Designing a minibinder against a DUF4238 domain

A site that mixes exposed hydrocarbon with charged side chains poses a double problem. A binder has to cover the greasy parts while giving nearby charges a partner or leaving them in water. The target here, a DUF4238 domain-containing protein from Pseudomonadota, offers such a surface, built mainly from helices and loops.

Target sequence: MTVLPRLILLHKQATSGRVRFLCPGSGVVAFKPLPALSALRDEDYSPTIQFHPTAVVREAEIQLGLAEGAIEPVADFQAWVDTPEGDLPVLLAAFVGIDPPFAAAERIHARFIAITESRQLSELERNLLRRAYEHVLG

The starting binder, a helical protein of 68 residues: NILKKVLSPKEKEEVLKEASKGGKFEPLSELLAKFYRKYRKKLGKEERDKFMDMILNAADAFRDYLNQ

Predicted complex (target, then binder):
């Protein structure tokens, strides 16, 4: 059974390097909570399955009411979450543009959070965000 | 701490100045992220992990820096 990937969505400001993450509801994995009893796989867990992020990115643009091209995949990032339904890949994508799409986030009752606000998240999502942040800074 | 090992004297002053403003840790974390990007190639995994911990916990990083 093929499991569809989920996204962490971020904005990185070009001049300052400021990074903000889209947080729909209480989590950062768009657009709904991870399943109960989920656990983050180790960083060295690397199955040989390739994912094509185009479809999940396009779906995210549609969910946010954004034009095609408003979100771009971030290369070479992949994390795995062990769920009761199987392994769930989590990919990373970034909003294109000078500013975060605050209006789009507001329309779906989401907000943008800084990395220093990640303490309110579950341990799983804090670790996911740490990996994403390290990757984007890298 | 890792900042004392890695940063130049001028860069340490920048961190202390930003931390002295008090209460507003997003600018401090952004300054630390700038230095992380500058130095990451020279750091081993443990040093990078420690540096990232300081960025994520900017308030605690400032307090630790001042106490050493």
């Amino acid at each position: 059974m093929t499991v569809l990937p989920r996204l962490i969505l971020l904005h990185k400001q070009a001049t300052s390097g400021r990074v903000r993450f889209l947080c729909p509801g209480s989590g950062v994995v768009a657009f709904k909570p991870l399943p109960a009893l989920s656990a983050l796989r180790d960083e060295d867990y690397s199955p040989t399955i390739q994912f094509h992020p185009t479809a999940v990115v396009r779906e995210a643009e549609i969910q946010l009411g954004l034009a095609e091209g408003a979100i771009e995949p971030v290369a070479d990032f992949q994390a795995w979450v062990d769920t009761p339904e199987g392994d769930l890949p989590v990919l990373l994508a970034a909003f294109v543009g000078i500013d975060p799409p605050f209006a789009a986030a507001e329309r779906i009752h989401a907000r943008f959070i800084a990395i220093t606000e990640s303490r309110q998240l579950s341990e799983l999502e804090r670790n996911l965000l740490r990996r994403a942040y390290e990757h984007v800074l890298g | 701490n890792i900042l004392k090992k890695v940063l130049s004297p001028k860069e340490k002053e920048e961190v202390l100045k930003e931390a002295s403003k008090g209460g507003k840790f997003e600018p401090l974390s952004e300054l630390l992220a700038k230095f992380y990007r500058k130095y990451r190639k020279k750091l081993g995994k443990e040093e990078r992990d420690k540096f990232m911990d300081m960025i994520l916990n900017a308030a605690d990083a400032f307090r630790d820096y001042l106490n050493q």

The binder's third helix runs past the target's Arg18 and Leu137, and its fourth lies against the target's Ile115, Arg130 and Tyr133. All structures and changes in binding described here come from computation, with none measured in the lab. Mutations are always in the binder, and each variant is built from and compared with the current lead, the best design up to that point.

Leu56Ile alters a fourth-helix residue that rests against the target's Ile115 and Arg130. Set against the starting design, the variant is predicted to bind tighter, and it becomes the current lead. Ile56 touches the same residues, so the contacts do not explain the gain, though branching closer to the backbone may give a snugger fit.

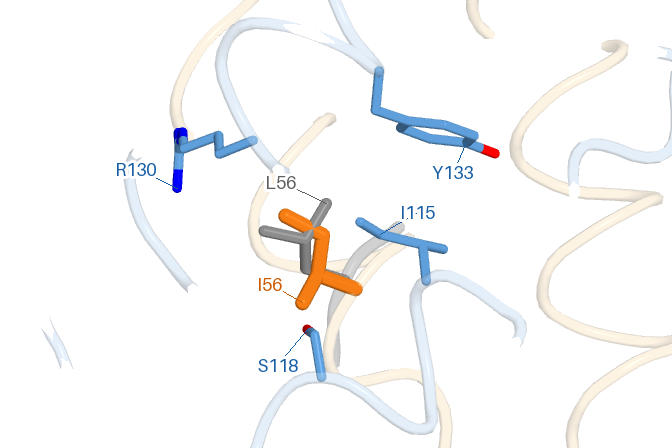
Leu56Ile beside target Ile115, Ser118, Arg130 and Tyr133, with the old side chain gray, the new one orange and the target's residues blue. Here and below, any dashes link polar atoms that lie close in one sampled model; only those that persist from model to model count as bonds in the text.

Arg40Leu + Met52Phe changes both contacting helices. Arg40 hydrogen bonds to the backbone of the target's Gly138, while Met52 lies against target Arg130, Tyr133 and Glu134. The short version: likely worse binding. The variant cannot be placed reliably on the target. Leucine cannot make the hydrogen bond, and a rigid ring may not fit where methionine bends, but either mutation could be responsible.

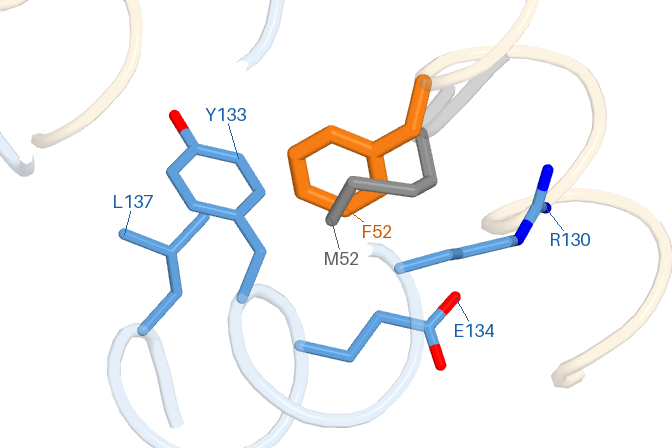
Met52Phe, superimposed on the current lead's pose, with target Arg130, Tyr133, Glu134 and Leu137.

Arg37Met removes the charge from a third-helix residue that leans on the target's Leu137. Its predicted binding is judged equivalent to the current lead's, and it is not kept. Met37 also touches Leu137, which suggests that this contact relies on the hydrocarbon portion of the side chain.

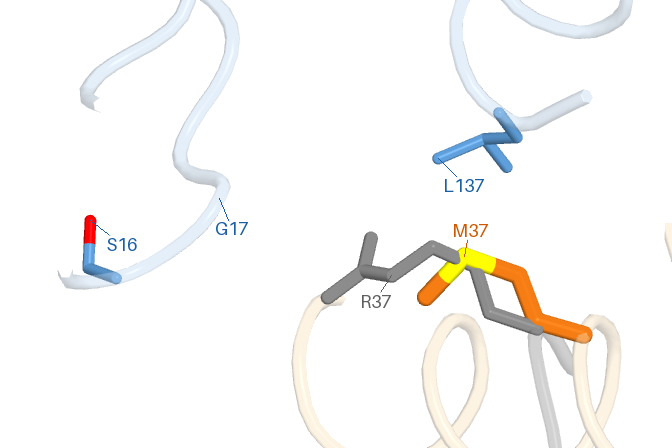
Arg37Met with target Ser16, Gly17 and Leu137.

In Ser29Thr + Asp53Trp, the original serine only grazes the target's Ile115 and Thr116, and the aspartate forms a salt bridge with target Arg130. Against the current lead, this variant is expected to bind more weakly. No dependable pose emerges. Trading a charge partner for a bulky ring is a plausible cause, although threonine's extra methyl group could contribute.

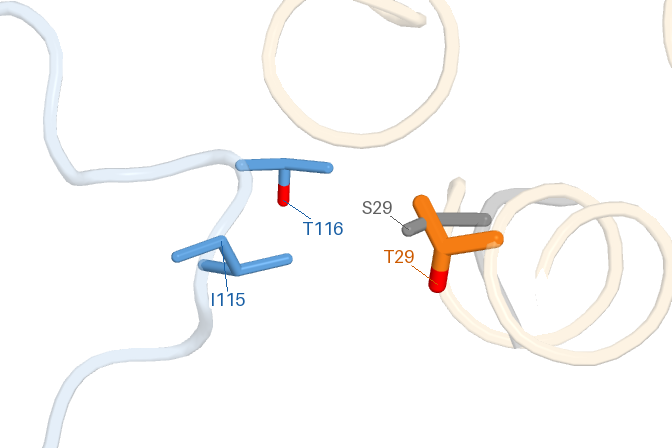
Ser29Thr with target Ile115 and Thr116.

Leu28Phe enlarges a third-helix residue that has no lasting contact with the target. In brief, the prediction is no change in binding, and the current lead stands. Phe28 does not engage the target either, so its added surface presumably has nothing there to cover.

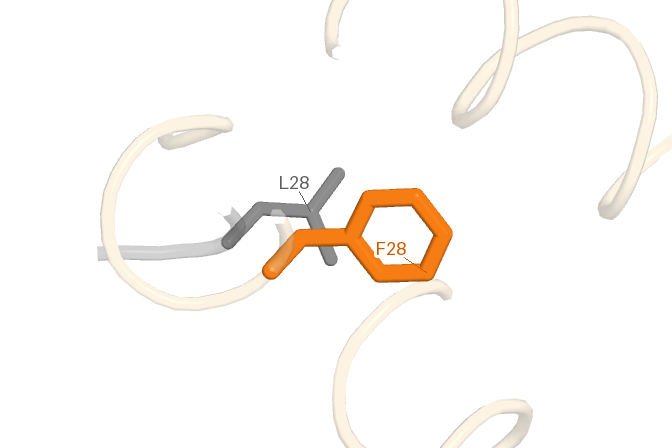
Leu28Phe, with no target residue near enough to draw.

Arg37Tyr puts an aromatic ring in place of the arginine that lies on the target's Leu137. Compared with the current lead, its computed binding is far worse. The model no longer settles on a pose. Since arginine and methionine are both accepted here, the position probably needs a slender, flexible chain.

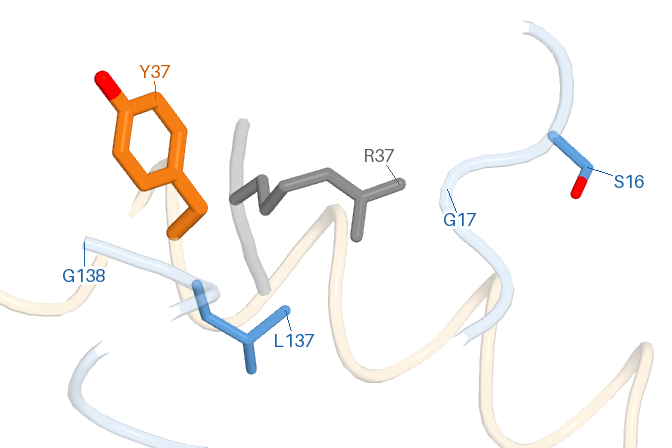
Arg37Tyr with target Ser16, Gly17, Leu137 and Gly138.

Glu26Asp + Asp60Gln shortens one acid and neutralizes another. Glu26 just brushes the target's Arg18 and Ala114, and Asp60, in the fifth helix, pairs with target Arg119. This variant and the current lead are predicted to bind about equally, so neither mutation is kept. Asp26 hydrogen bonds to target Thr116 but sits near the like charge of Glu117, while Gln60 loses touch with the target. The effects may cancel, or each may be small.

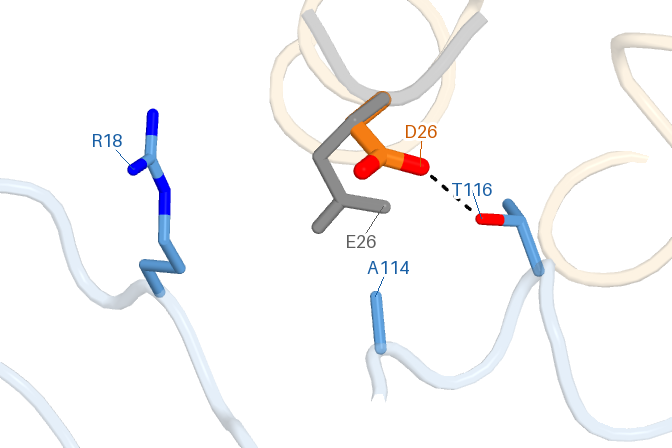
Glu26Asp with target Arg18, Ala114 and Thr116.

Ser29His + Asp53Asn replaces the serine at the edge of target Ile115 and Thr116, along with the aspartate paired with target Arg130. The upshot: likely far worse binding. Its placement on the target is uncertain. Asparagine keeps aspartate's shape without the charge, so the lost salt bridge is a suspect, but histidine may also crowd the site. Both variants at these positions enlarge residue 29 and neutralize residue 53, leaving the causes entangled.

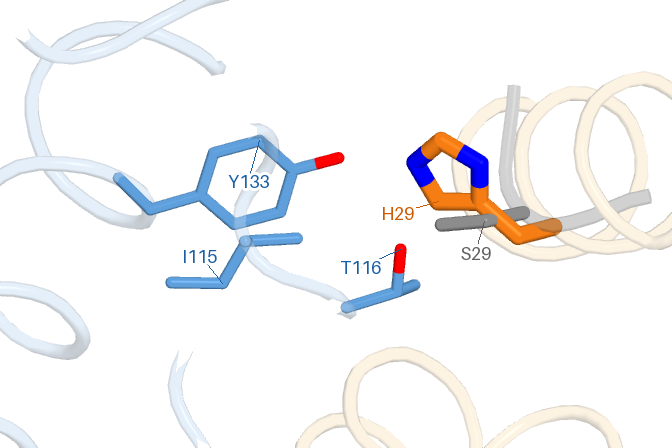
Ser29His with target Ile115, Thr116 and Tyr133.

Glu30Lys reverses the charge of a third-helix residue that lies against the target's Arg18 and forms a salt bridge with it. Predicted binding is judged far worse than the current lead's. No trustworthy pose is found. With only one mutation, the inference is more direct: an attraction to Arg18 has probably become a repulsion.

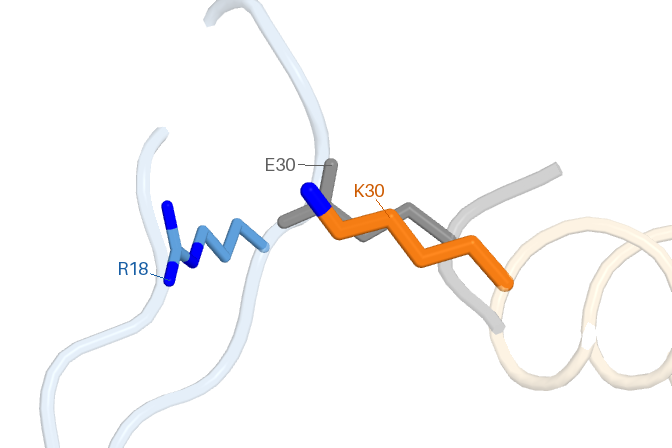
Glu30Lys with target Arg18.

Arg40Glu + Asp49Tyr alters the arginine bonded to target Gly138 and an aspartate in the fourth helix. Asp49 makes a salt bridge and a backbone hydrogen bond with target Arg130, while sitting near the like charge of Glu134. Next to the current lead, the variant is expected to bind far more weakly. It has no well-defined pose. Glutamate cannot donate arginine's hydrogen bond and tyrosine cannot make aspartate's salt bridge, so both may contribute.

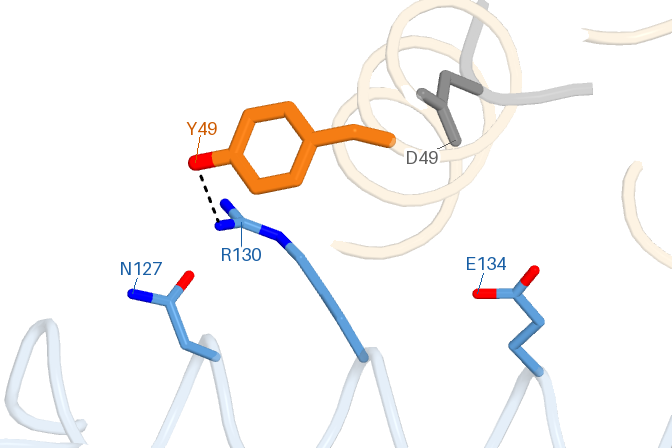
Asp49Tyr with target Asn127, Arg130 and Glu134.

Arg40Tyr changes only the residue that hydrogen bonds to target Gly138. The short version: likely worse binding. The pose is again unreliable. Gly138 ends the target chain as modelled, and a flexible, positively charged side chain may suit that terminus better than a stiff, neutral ring, even one bearing a hydroxyl.

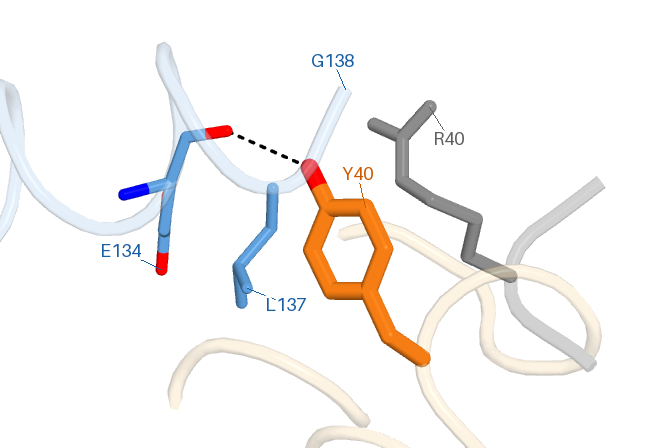
Arg40Tyr with target Glu134, Leu137 and Gly138.

Lys34Glu + Arg37Met removes two positive charges from the third helix. Lys34 has no steady partner on the target, and Arg37 rests on target Leu137. The computed binding is far better than the current lead's, and this variant takes over with both mutations. Glu34 lies against target Gly17 and hydrogen bonds to its backbone, while Met37 touches target Lys12 as well as Leu137. The binder's Glu30 and Ala33 also meet Gly17, Glu30 switches its salt bridge from target Arg18 to Arg20, and Asp49 loses its bridge to Arg130. A less positive helix can plausibly nestle closer to this basic loop. Arg37Met alone made no difference, so Glu34 seems necessary, though it may not be sufficient.

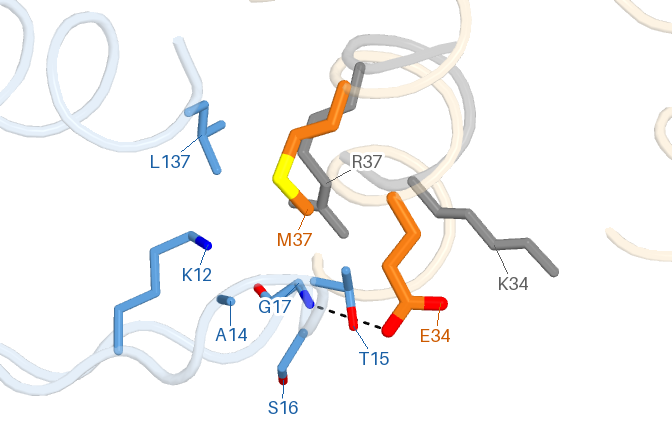
Lys34Glu + Arg37Met with target Lys12, Ala14, Thr15, Ser16, Gly17 and Leu137.

Glu34Arg + Arg40Glu swaps the charges of the residues that hydrogen bond to the backbone at target Gly17 and Gly138, respectively. Relative to the current lead, the variant is predicted to bind far more weakly. It cannot be docked with confidence. The binder's net charge is unchanged, which suggests that the location of each charge matters, though the two effects cannot be separated.

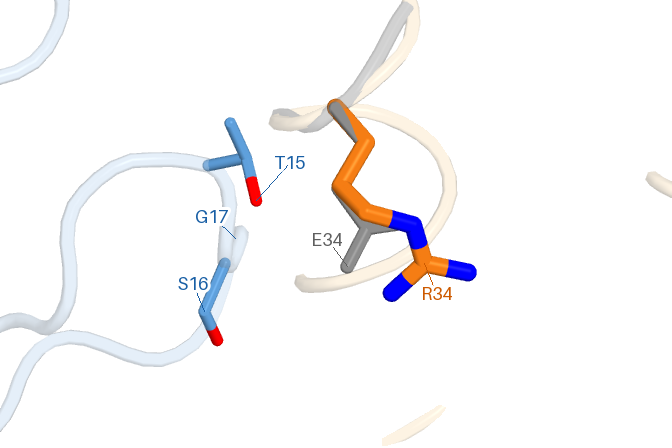
Glu34Arg, superimposed on the current lead's pose, with target Thr15, Ser16 and Gly17.

Glu26Asp + Met37Arg shortens the glutamate that now touches target Ala114 near Glu117, and restores arginine where methionine meets target Lys12 and Leu137. In short, binding is likely far worse. Asp26 hydrogen bonds to target Thr116, and Arg37 keeps only the Leu137 contact. The binder's Glu30 and Ala33 leave Gly17, Glu30 returns from Arg20 to Arg18, and Asp49 regains its bridge to Arg130. Glu26Asp appeared earlier in a neutral variant, so suspicion falls on Arg37, perhaps repelled by Lys12. Glu34 and Met37 may therefore work as a pair.

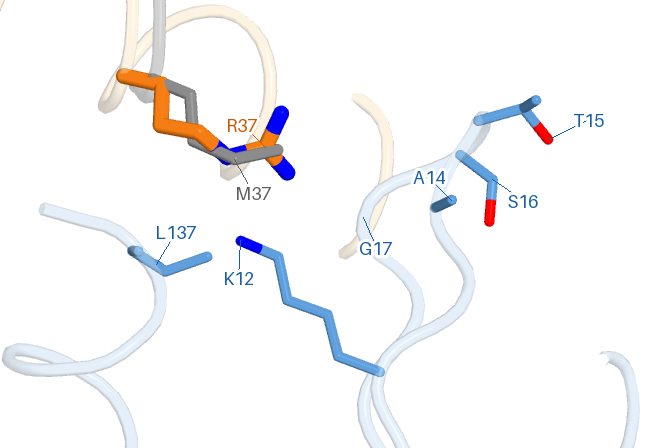
Met37Arg with target Lys12, Ala14, Thr15, Ser16, Gly17 and Leu137.

Asp49His + Met52Arg changes neighbors on the fourth helix. Asp49 has a backbone hydrogen bond with target Arg130 and sits near Glu134, and Met52 lies across both of those and Tyr133. Predicted binding is judged far worse than the current lead's. No convincing pose remains. Removing an acid and adding a positive charge beside Arg130 could be unfavorable, as could losing methionine's nonpolar cover.

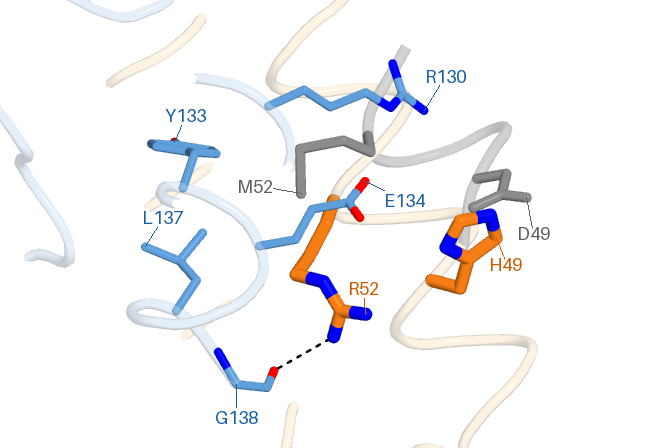
Asp49His + Met52Arg with target Arg130, Tyr133, Glu134, Leu137 and Gly138.

Arg40Lys exchanges one basic residue for another at the hydrogen bond to target Gly138. The variant and the current lead are expected to bind about the same, so arginine stays. Lys40 preserves the bond and also touches target Leu137. A long, positively charged donor seems to be what counts here.

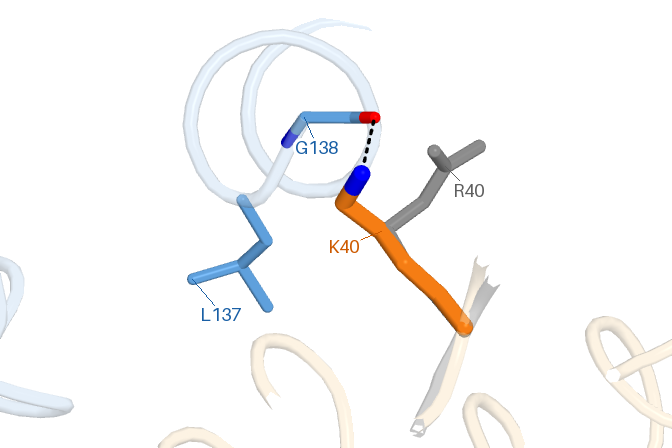
Arg40Lys with target Leu137 and Gly138.

Leu66Lys puts a charge on the fifth helix, at a position with no steady target contact. The short version: likely better binding, and the variant becomes the current lead. Lys66 stays clear of the target too, so the contacts offer no explanation. Lysine may simply suit the binder's own surface better.

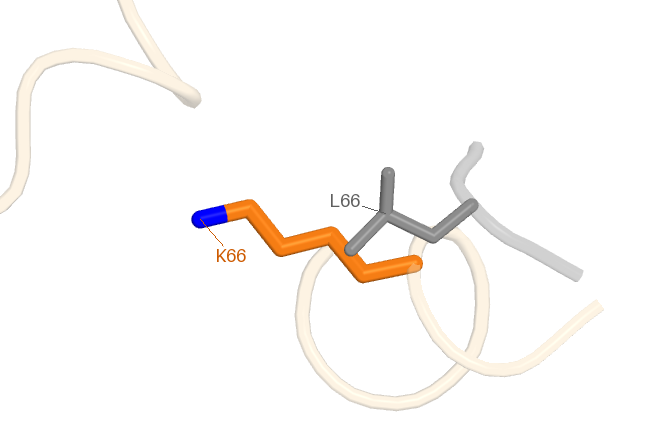
Leu66Lys, with no target residue near enough to draw.

Lys4His + Ala19Gly changes the first and second helices, where neither original residue holds on to the target. Its computed binding is better than the current lead's, and both mutations are carried forward. Neither new residue makes a steady target contact, so the gain is unexplained and cannot be assigned to one of them.

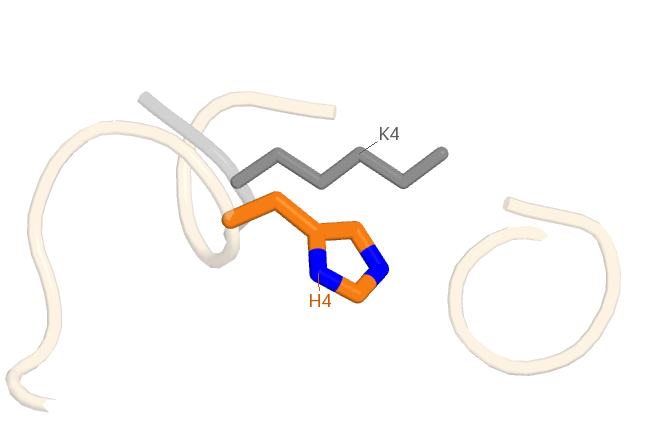
Lys4His, with no target residue near enough to draw.

Arg40Phe offers a purely nonpolar ring in place of the arginine bonded to target Gly138. Against the current lead, the variant is predicted to bind far more weakly. Phe40 has no steady target contact, and the binder shifts. Its Gly23 and Glu26 make backbone hydrogen bonds with target Arg20 and Arg18, respectively, and its Lys24 meets target Phe102. Meanwhile Glu30 leaves Gly17 and Arg20, and Ala33 leaves Leu137. The bond to Gly138 probably helps hold the third helix in place.

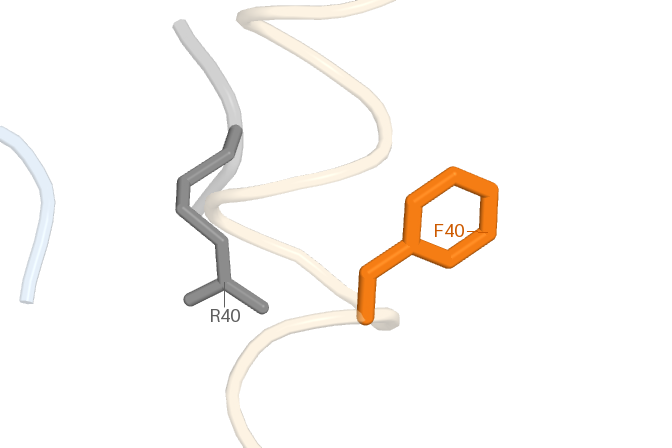
Arg40Phe, with the earlier binder superimposed on the variant's pose and no target residue near enough to draw.

The best design overall carries Lys4His + Ala19Gly + Lys34Glu + Arg37Met + Leu56Ile + Leu66Lys. It has a confidently modelled interface and is predicted to bind far better than the starting design.

Its sequence: NILHKVLSPKEKEEVLKEGSKGGKFEPLSELLAEFYMKYRKKLGKEERDKFMDMIINAADAFRDYKNQ

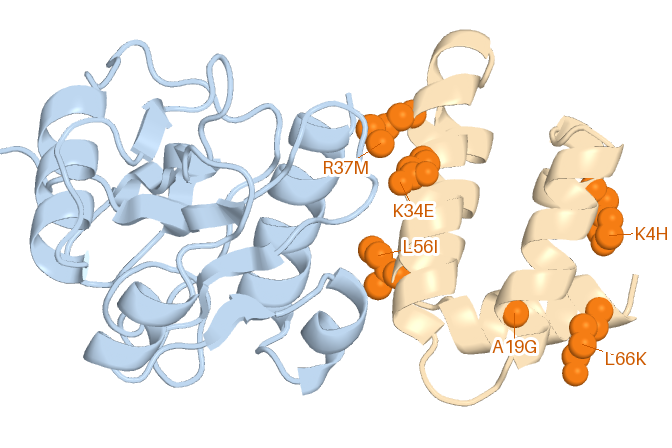
The whole final complex, with the target pale blue, the binder pale orange and the side chains that differ from the start shown as orange spheres.

Along the binder's third helix, the predictions favor acids facing the target's basic loop. Glu30 pairs with both target Arg18 and Arg20 in the final model, and Glu34 bonds to the backbone of target Gly17. Alongside Glu34, they favor flexible, uncharged methionine at position 37, between target Lys12 and Leu137, with the binder's Ala33 and Tyr36 also covering Leu137. Position 40 calls for arginine or lysine to reach target Gly138.

On the fourth helix, the favored design lays Met52, Ile55 and Ile56 over the surface formed by target Ile115, Arg130 and Tyr133, with isoleucine preferred to leucine at 56. The binder's Asp49 and Asp53 attend to target Arg130. They are worth keeping, as are Met52 and the small Ser29, although all four were changed only in double mutants.

The predictions argue against a positive charge at binder position 30, against aromatic rings at 37 or 40, and, less cleanly, against a positive charge at 34 or an acid at 40. Mutations away from the interface can also improve predicted binding, for reasons the contacts do not reveal.